The target is a helix-turn-helix transcriptional regulator from Alphaproteobacteria.

Target sequence: MTGDPEYIPEGRRERDSTVGQRLRELRKERGLSIAVLAKASGVPGSTISKIENGQLNPSLVHAINLASALDANLGFLVRPQDAHADFVVHRKVLRDAIRYPELALELQDLSCDSSRGILEARIGRIGPGAHSGKEGMRHKGEELCHVLEGRLRYELQDETIVLEKGGTLHFKCDRPHRWVNEAEGETTVLWVFSDGLSF

Starting nanobody, numbered sequentially along the chain: QVQLVESGGGSVQAGGSLRLSCAASGYTFRRYLMAWFRQAPGKGDERVAVIRISSGITNYADSVKGRFTISQDNAKNTVYLQMNSLKPEDTALYYCASKEGPPHVPSPINWGQGTQVTVSS

Co-folded model of the target and the binder:
């Protein structure tokens, strides 16, 4: 089945491969035996075998040495997806906003672009009369919009939905959608979405 | 107005390596994503690598995983594509792109003109 690549499909999930499976694939692609890779990397062959078979997680030093010997991307071999703290706390006042004067829009990042999760969040400040454009937007993922102040109209394919303070809309983004500020003044929203790598 | 200028293309034998650069110039502080695309003769465009500028999160096309690496030098507003273990099917015009906002905001995509990479067997 030949897929026509959308320029920015949802981050296509590789099948769930382990570090060991990725290591084995790279080694075989390069035509190396375990013994040859051991000599080139300085990592014992028994250690390489255990890593490939899922019996051992490589240390950072081993991972660096293996990737170097394979002339390969360390980030591909060792993914950070399992690393670390389960949560992040920001107690500071909101981060610097990014301005889009052509849209009368200002976005403040609440998610800090953390690599630990799939959600991104922004506070949006939308000027009077502002809108996302004449044509509907379409993306992969899901989006949630919660109105903190003001009044925002969504055109969601063939539905028109008006959100006032306290209103929330949650939808899959492959539905064409656009928004329009219907307040006399600024509308403030919380936006949450799940695909930050879409072009 | 942002301009993207690619460099580093050329001819190389299969199994070889090249490093492409994409320098962004112009007056902007809103780089959200930068990416490398390629267009092979008679084929449509393929996004080969993308990087989220602020976080460094990356993604790659299946065809280049493990062989290509996107990286950035934000002091120079430049992204790189390190291409290792090159194959004849990697022959293409390689060009970079930048996007200035997240997906829920319509923002223009800036395109470079590209640099040719040719891989001979």
């Amino acid at each position: 089945m030949t897929g026509d690549p959308e320029y920015i499909p949802e981050g296509r999930r590789e099948r769930d491969s382990t570090v060991g499976q990725r290591l084995r694939e790279l080694r075989k692609e390069r035509g190396l035996s375990i013994a040859v890779l051991a000599k080139a990397s300085g990592v014992p062959g028994s250690t390489i075998s255990k890593i490939e078979n899922g019996q051992l997680n490589p240390s950072l030093v081993h991972a660096i040495n293996l990737a170097s010997a394979l002339d390969a991307n360390l980030g591909f071999l060792v993914r950070p997806q399992d690393a670390h703290a389960d949560f992040v706390v920001h107690r500071k006042v909101l981060r610097d906003a990014i301005r889009y004067p052509e849209l009368a829009l200002e976005l403040q990042d609440l998610s800090c672009d953390s690599s630990r999760g799939i959600l991104e969040a922004r506070i949006g400040r939308i000027g009077p009369g502002a809108h996302s454009g004449k044509e509907g937007m379409r993306h992969k993922g899901e989006e949630l919009c919660h109105v903190l102040e003001g009044r925002l109209r969504y055109e969601l394919q063939d539905e028109t939905i008006v959100l006032e303070k306290g209103g929330t809309l949650h939808f899959k983004c492959d539905r064409p959608h656009r928004w329009v500020n219907e307040a006399e003044g600024e509308t403030t929203v919380l936006w949450v979405f799940s695909d930050g790598l879409s072009f | 107005q942002v301009q993207l200028v690619e460099s580093g293309g050329g001819s190389v034998q299969a199994g070889g390596s090249l490093r492409l650069s994409c320098a962004a110039s112009g007056y902007t502080f809103r780089r959200y994503l930068m990416a490398w695309f390629r267009q092979a003769p008679g084929k449509g465009d393929e996004r080969v690598a993308v990087i989220r500028i602020s976080s460094g999160i990356t993604n790659y096309a299946d065809s280049v995983k493990g062989r290509f690496t996107i990286s950035q030098d934000n002091a120079k507003n430049t992204v790189y594509l390190q291409m290792n273990s090159l194959k004849p099917e990697d022959t293409a015009l390689y060009y970079c792109a930048s996007k200035e906002g997240p997906p829920h905001v319509p923002s223009p995509i800036n395109w470079g003109q590209g640099t040719q990479v040719t891989v001979s067997s």

Every structure and binding outcome here is computed rather than measured.

## Candidate 1: Y32M and R52L

In the binder's CDR1, Tyr32 hydrogen-bonds to target Glu120 and the Gly196 backbone, while Arg52 in CDR2 lies near the like-charged target Arg122. The Y32M/R52L variant is predicted to associate far less readily than the starting design, which is kept. No reliable binding mode emerges, so contacts cannot explain the loss.

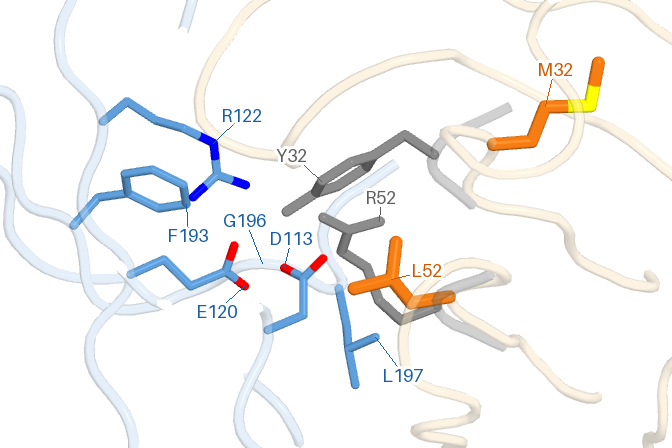
R52L and Y32M, overlaid on the earlier pose, with old side chains gray, new ones orange and target residues, including Glu120, Arg122 and Gly196, blue. Only one of the repeated predictions is pictured each time, with dashes for its possible hydrogen bonds; the discussion ignores those that don't recur across predictions.

## Candidate 2: V50Y and K99V

Binder Val50 in CDR2 rests against target Leu197 and Phe199, and Lys99 in CDR3 meets the same phenylalanine. Relative to the starting design, V50Y with K99V is predicted to be detrimental to binding and is dropped. The variant cannot be placed with confidence, so crowding by the larger tyrosine is only a conjecture.

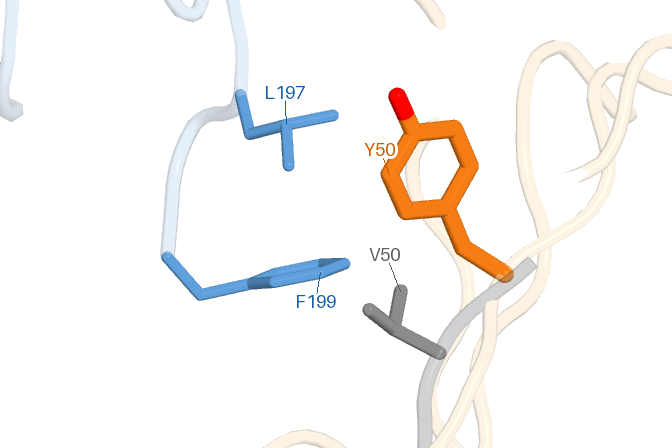
V50Y beside target Leu197 and Phe199.

## Candidate 3: R52K and P102E

Binder Arg52 sits near target Arg122, and Pro102 in CDR3 lies against target Leu107 and Phe193. With R52K and P102E, predicted affinity rises sharply, making this the best design so far.

The binder shifts, and its Lys52 forms a salt bridge with target Glu120, bonds to the Gly196 backbone and touches Leu197, though it remains near Arg122. Binder Glu102 pairs with that arginine and contacts target Ile98, Tyr100 and Leu107. Binder Arg31 also takes over from Arg30 against target Ile98 and Tyr100. Matching both target charges plausibly explains the gain, although neither mutation is tested alone.

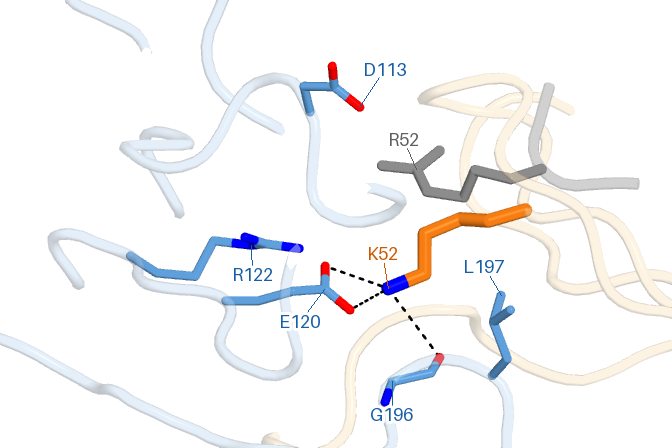
R52K among target Glu120, Arg122, Gly196 and Leu197.

## Candidate 4: K99V and H104I

Binder Lys99 now bonds to the target's Ser198 backbone as well as touching Phe199. His104 in CDR3 hydrogen-bonds to target Glu143 and lies against Trp191 and Phe193. The K99V/H104I variant is expected to associate far less readily than the best design so far and is set aside.

Both replacements keep the aromatic contacts, and binder Ile104 adds target Leu107, but neither side chain can hydrogen-bond. The missing bonds, along with a shift that loosens binder Arg31, probably outweigh the added packing.

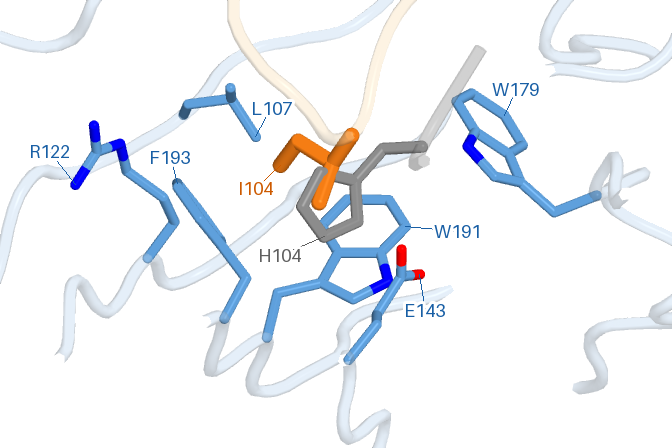
H104I with target Leu107, Glu143, Trp191 and Phe193.

## Candidate 5: R31Y and V50L

Binder Arg31 in CDR1 contacts target Ile98 and Tyr100, bonds to the Arg99 backbone and pairs with target Glu102. Binder Val50 touches target Leu197 and Phe199. R31Y with V50L is predicted to impair binding relative to the best design so far and is not kept.

In the shifted complex, binder Leu50 retains both partners, but Tyr31 reaches only target Ile98. Loss of the arginine's polar contacts is a likely contributor.

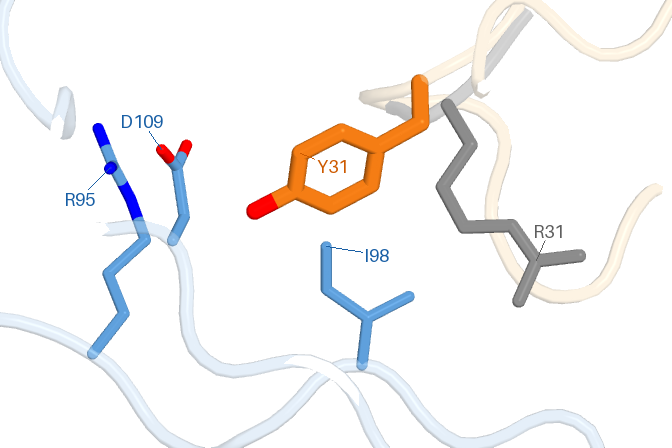
R31Y near target Arg95, Ile98 and Asp109, with the old binder overlaid on the new pose.

## Candidate 6: R31G and K99S

Binder Arg31 engages the target's Ile98 to Glu102 stretch, while binder Lys99 holds target Ser198 and Phe199. With R31G and K99S, computed affinity falls steeply, and the pair is discarded.

Binder Gly31 makes no lasting contact, and Ser99 touches target Phe199 without the backbone bond. Both replacements appear too short to reach the polar partners of the long basic side chains.

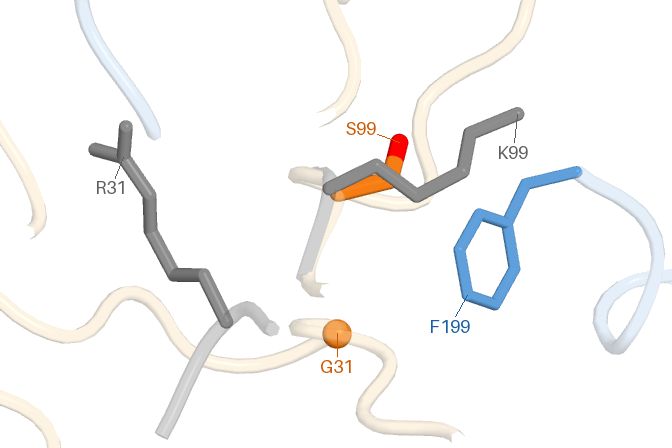
R31G and K99S with target Phe199, the old binder overlaid on the new pose.

## Candidate 7: K52R and E102N

Binder Lys52 and Glu102 form salt bridges with target Glu120 and Arg122, respectively. The K52R/E102N variant is predicted to associate less readily than the best design so far, which stands.

Binder Arg52 keeps its salt bridge but leaves target Leu197. Binder Asn102 hydrogen-bonds to target Tyr100 and Arg122 but carries no charge. A neutral amide may do less to offset the repulsion between target Arg122 and binder position 52.

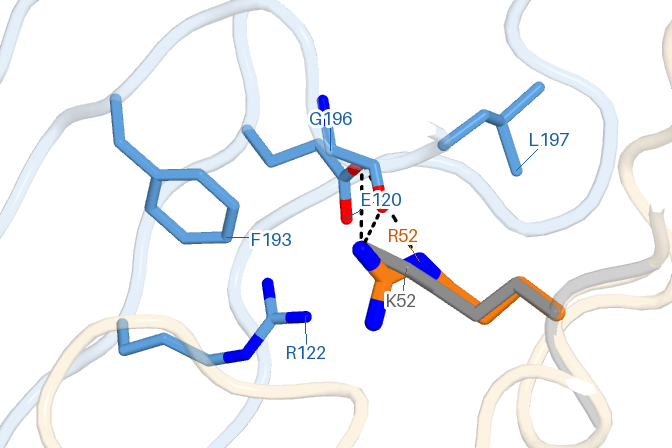
K52R near target Glu120, Arg122 and Leu197, with the old binder overlaid on the new pose.

## Candidate 8: A35P and E100K

Binder Ala35 in CDR1 touches target Phe199. Glu100 in CDR3 hydrogen-bonds to target Tyr100, close to the like-charged target Glu102. A35P with E100K is predicted to be highly detrimental to binding and is dropped.

Binder Lys100 gains a salt bridge to target Glu102, but loses its hydrogen bond, and binder Arg31 gives up its own bridge to that glutamate. Binder Pro35 still meets target Phe199, while binder Val50 no longer does. The new charge pair may merely replace an old one, and proline may strain the backbone.

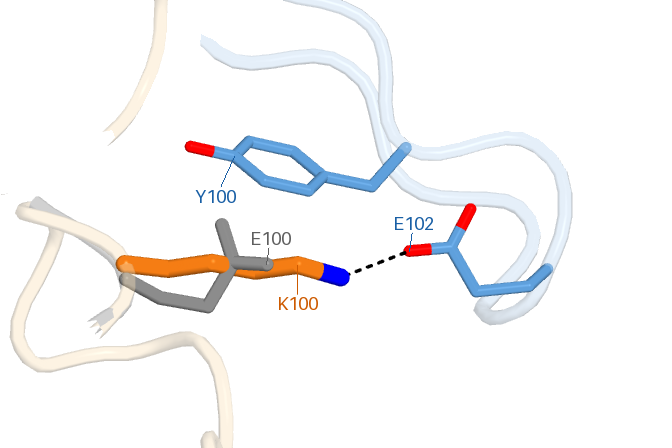
E100K beside target Tyr100 and Glu102, with the old binder overlaid on the new pose.

## Candidate 9: T58V and P103D

Binder Thr58 in CDR2 grazes target Leu197, and Pro103 in CDR3 rests on target His139 and Phe193. With T58V and P103D, modelled affinity drops sharply, so neither is retained.

Binder Val58 stays peripheral, while Asp103 keeps both ring contacts and adds a bond from its backbone to target His139. These local contacts do not explain the loss, which may reflect a repositioning that strips contacts from binder Arg31.

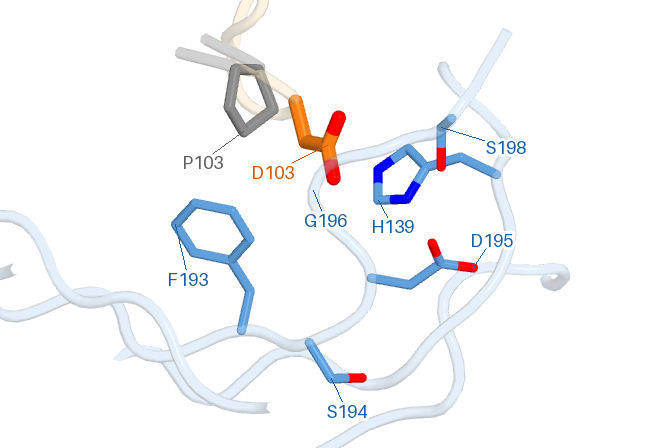
P103D near target His139 and Phe193, with the old binder overlaid on the new pose.

## Candidate 10: L33N and A35D

Binder Leu33 and Ala35, both in CDR1, contact target Phe199, and the leucine also meets target Leu197. The L33N/A35D variant is predicted to associate far less readily than the best design so far and is rejected.

Binder Asn33 only brushes target Gly196, Asp35 finds no stable partner, and framework Phe37 separates from target Phe199. Polar side chains are probably costly to bury against this hydrophobic patch, despite new contacts from binder Arg47 and Asn59.

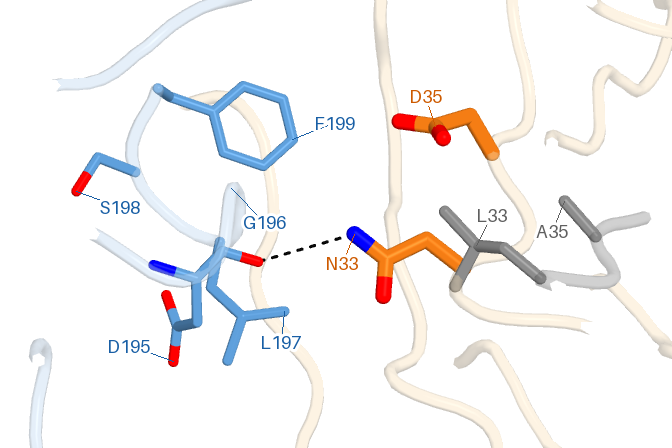
L33N and A35D beside target Gly196, Leu197 and Phe199.

## Candidate 11: A35I and P106A

Binder Ala35 touches target Phe199, and Pro106 in CDR3 touches target Ser132. Relative to the best design so far, A35I with P106A is expected to harm binding severely and is not kept.

Binder Ala106 makes a main-chain hydrogen bond with target Ser132 and contacts Met137. Binder Ile35 still meets target Phe199, but binder Arg47, Val50 and Lys52 all lose contacts with the target's C-terminal tail. The bulkier isoleucine may displace that tail.

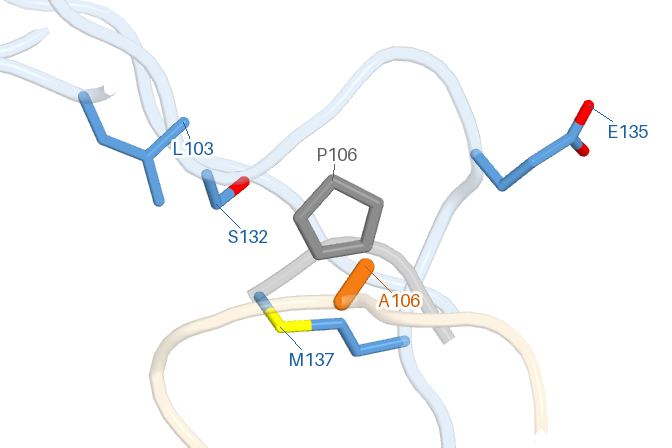
P106A with target Leu103, Ser132 and Met137.

## Candidate 12: P103L and H104E

Binder Pro103 and His104 together contact target His139, Trp179, Trp191 and Phe193, and the binder's histidine bonds to target Glu143. With P103L and H104E, predicted affinity falls far below that of the best design so far, which is kept. No dependable complex is obtained, so repulsion between the new glutamate and target Glu143 remains only a possibility.

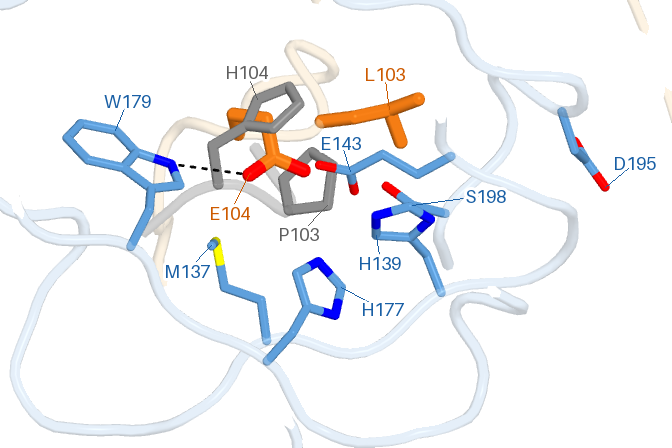
H104E and P103L with target His139, Glu143 and Trp179.

## Candidate 13: V50T and P103L

Binder Val50 lies against target Leu197 and Phe199, and binder Pro103 against target His139 and Phe193. The V50T/P103L variant is computed to associate far less readily than the best design so far and is discarded.

Binder Leu103 keeps its partners and adds target Leu197, but binder Thr50 only skims target Phe199, and binder Arg31 and Arg47 lose polar contacts as the complex rearranges. Either a hydroxyl in the hydrophobic patch or the loss of proline's rigidity could be responsible.

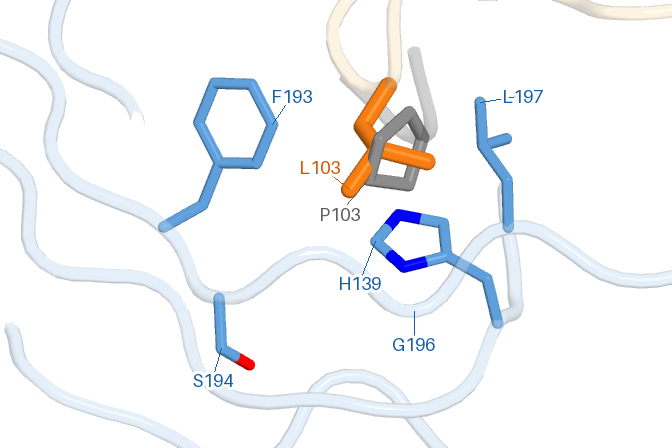
P103L near target His139, Phe193 and Leu197, with the old binder overlaid on the new pose.

## Candidate 14: I57R and T58L

Binder Ile57 in CDR2 contacts target Ser115 and Leu197, while binder Thr58 hardly reaches the latter. I57R with T58L is predicted to benefit binding, and this becomes the best design so far.

Binder Arg57 preserves the packing, adds a salt bridge with target Glu120 and bonds to the backbones of target Ser114 and Gly117. Elsewhere, binder Arg30 bonds to the target's Asp96 and Ala97 backbones, and binder Ser54 meets target Ile98. Binder Leu58 stays marginal, so the contacts point to arginine's reach and charge, though its effect is not isolated.

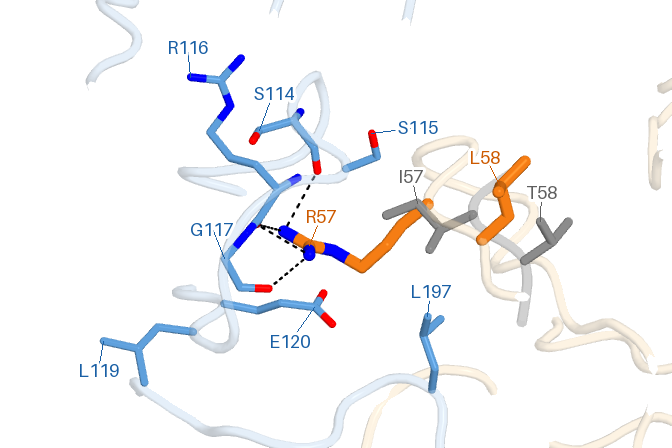
I57R and T58L with target Ser114, Ser115, Gly117, Glu120 and Leu197.

## Candidate 15: R30Y and E100Y

Binder Arg30 in CDR1 bonds to the target backbone at Asp96 and Ala97, and binder Glu100 bonds to target Tyr100. With R30Y and E100Y, predicted affinity falls steeply, and both are dropped.

Binder Tyr30 rests on target Ile98, and binder Tyr100 on the target's own Tyr100, with neither keeping the hydrogen bonds. Ring packing seems a poor substitute for these polar links.

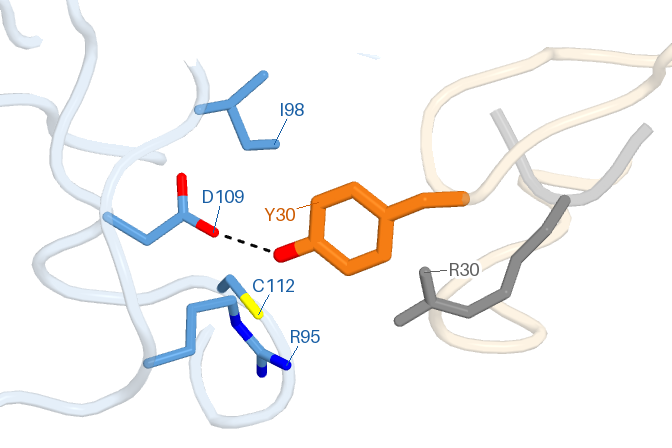
R30Y near target Arg95 and Ile98, with the old binder overlaid on the new pose.

## Candidate 16: R57I and E102N

Binder Arg57 and Glu102 pair with target Glu120 and Arg122, respectively. The R57I/E102N variant is predicted to associate less readily than the best design so far and is set aside.

Binder Ile57 still touches target Ser114, Ser115, Glu120 and Leu197, and binder Asn102 hydrogen-bonds to target Tyr100 and Arg122. Both salt bridges are gone, which suggests that charge matching adds something beyond contact alone.

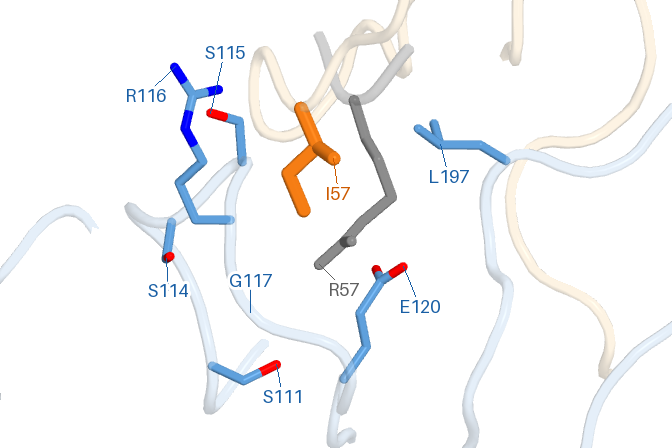
R57I among target Ser114, Ser115, Glu120 and Leu197.

## Candidate 17: S54R and S98K

Binder Ser54 in CDR2 contacts target Ile98, and Ser98 in CDR3 lies just within reach of target Phe199. Relative to the best design so far, S54R with S98K is predicted to be detrimental to binding and is not retained.

Binder Lys98 remains peripheral. Binder Arg54 forms a salt bridge with target Asp96, but binder Arg30 and Arg31 lose their bonds to the target backbone. The added arginine may compete with them for the same stretch.

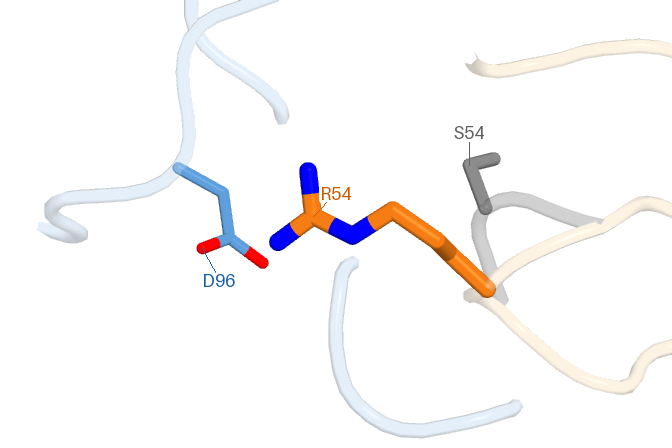
S54R beside target Asp96, with the old binder overlaid on the new pose.

## The best design and what the predictions favor

Candidate 14 is the best overall. It carries R52K, I57R, T58L and P102E, has a confidently modelled interface and is predicted to bind far better than the starting design.

Final sequence: QVQLVESGGGSVQAGGSLRLSCAASGYTFRRYLMAWFRQAPGKGDERVAVIKISSGRLNYADSVKGRFTISQDNAKNTVYLQMNSLKPEDTALYYCASKEGEPHVPSPINWGQGTQVTVSS

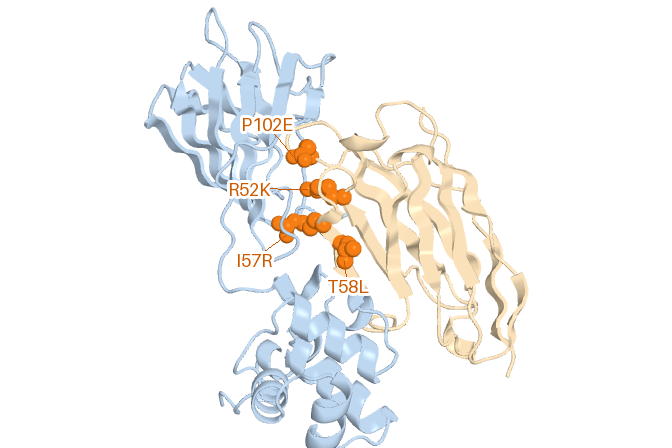
The whole final complex, with the target pale blue, the binder pale orange and side chains that differ from the start as orange spheres.

Because the mutations come in pairs, preferences at single positions are inferences. The predictions favor complementary charges at target Glu120 and Arg122, with binder Lys52 and Arg57 facing the glutamate and binder Glu102 facing the arginine. They also favor a snug hydrophobic seat for target Leu197 and Phe199, built from binder Leu33, a small Ala35, Phe37, Val50, Ala97 and Ile109, with Arg47 and Lys99 bonding to the tail's backbone.

In the binder's CDR3, Pro103 and His104 are favored against the aromatic patch of target His139, Trp191 and Phe193. Along target Asp96 to Glu102, the preference is for the hydrogen-bonding side chains of binder Arg30, Arg31 and Glu100. The predictions disfavor polar or bulkier residues in the hydrophobic seat, exchanging polar bonds for packing alone, and adding salt bridges at the expense of established contacts.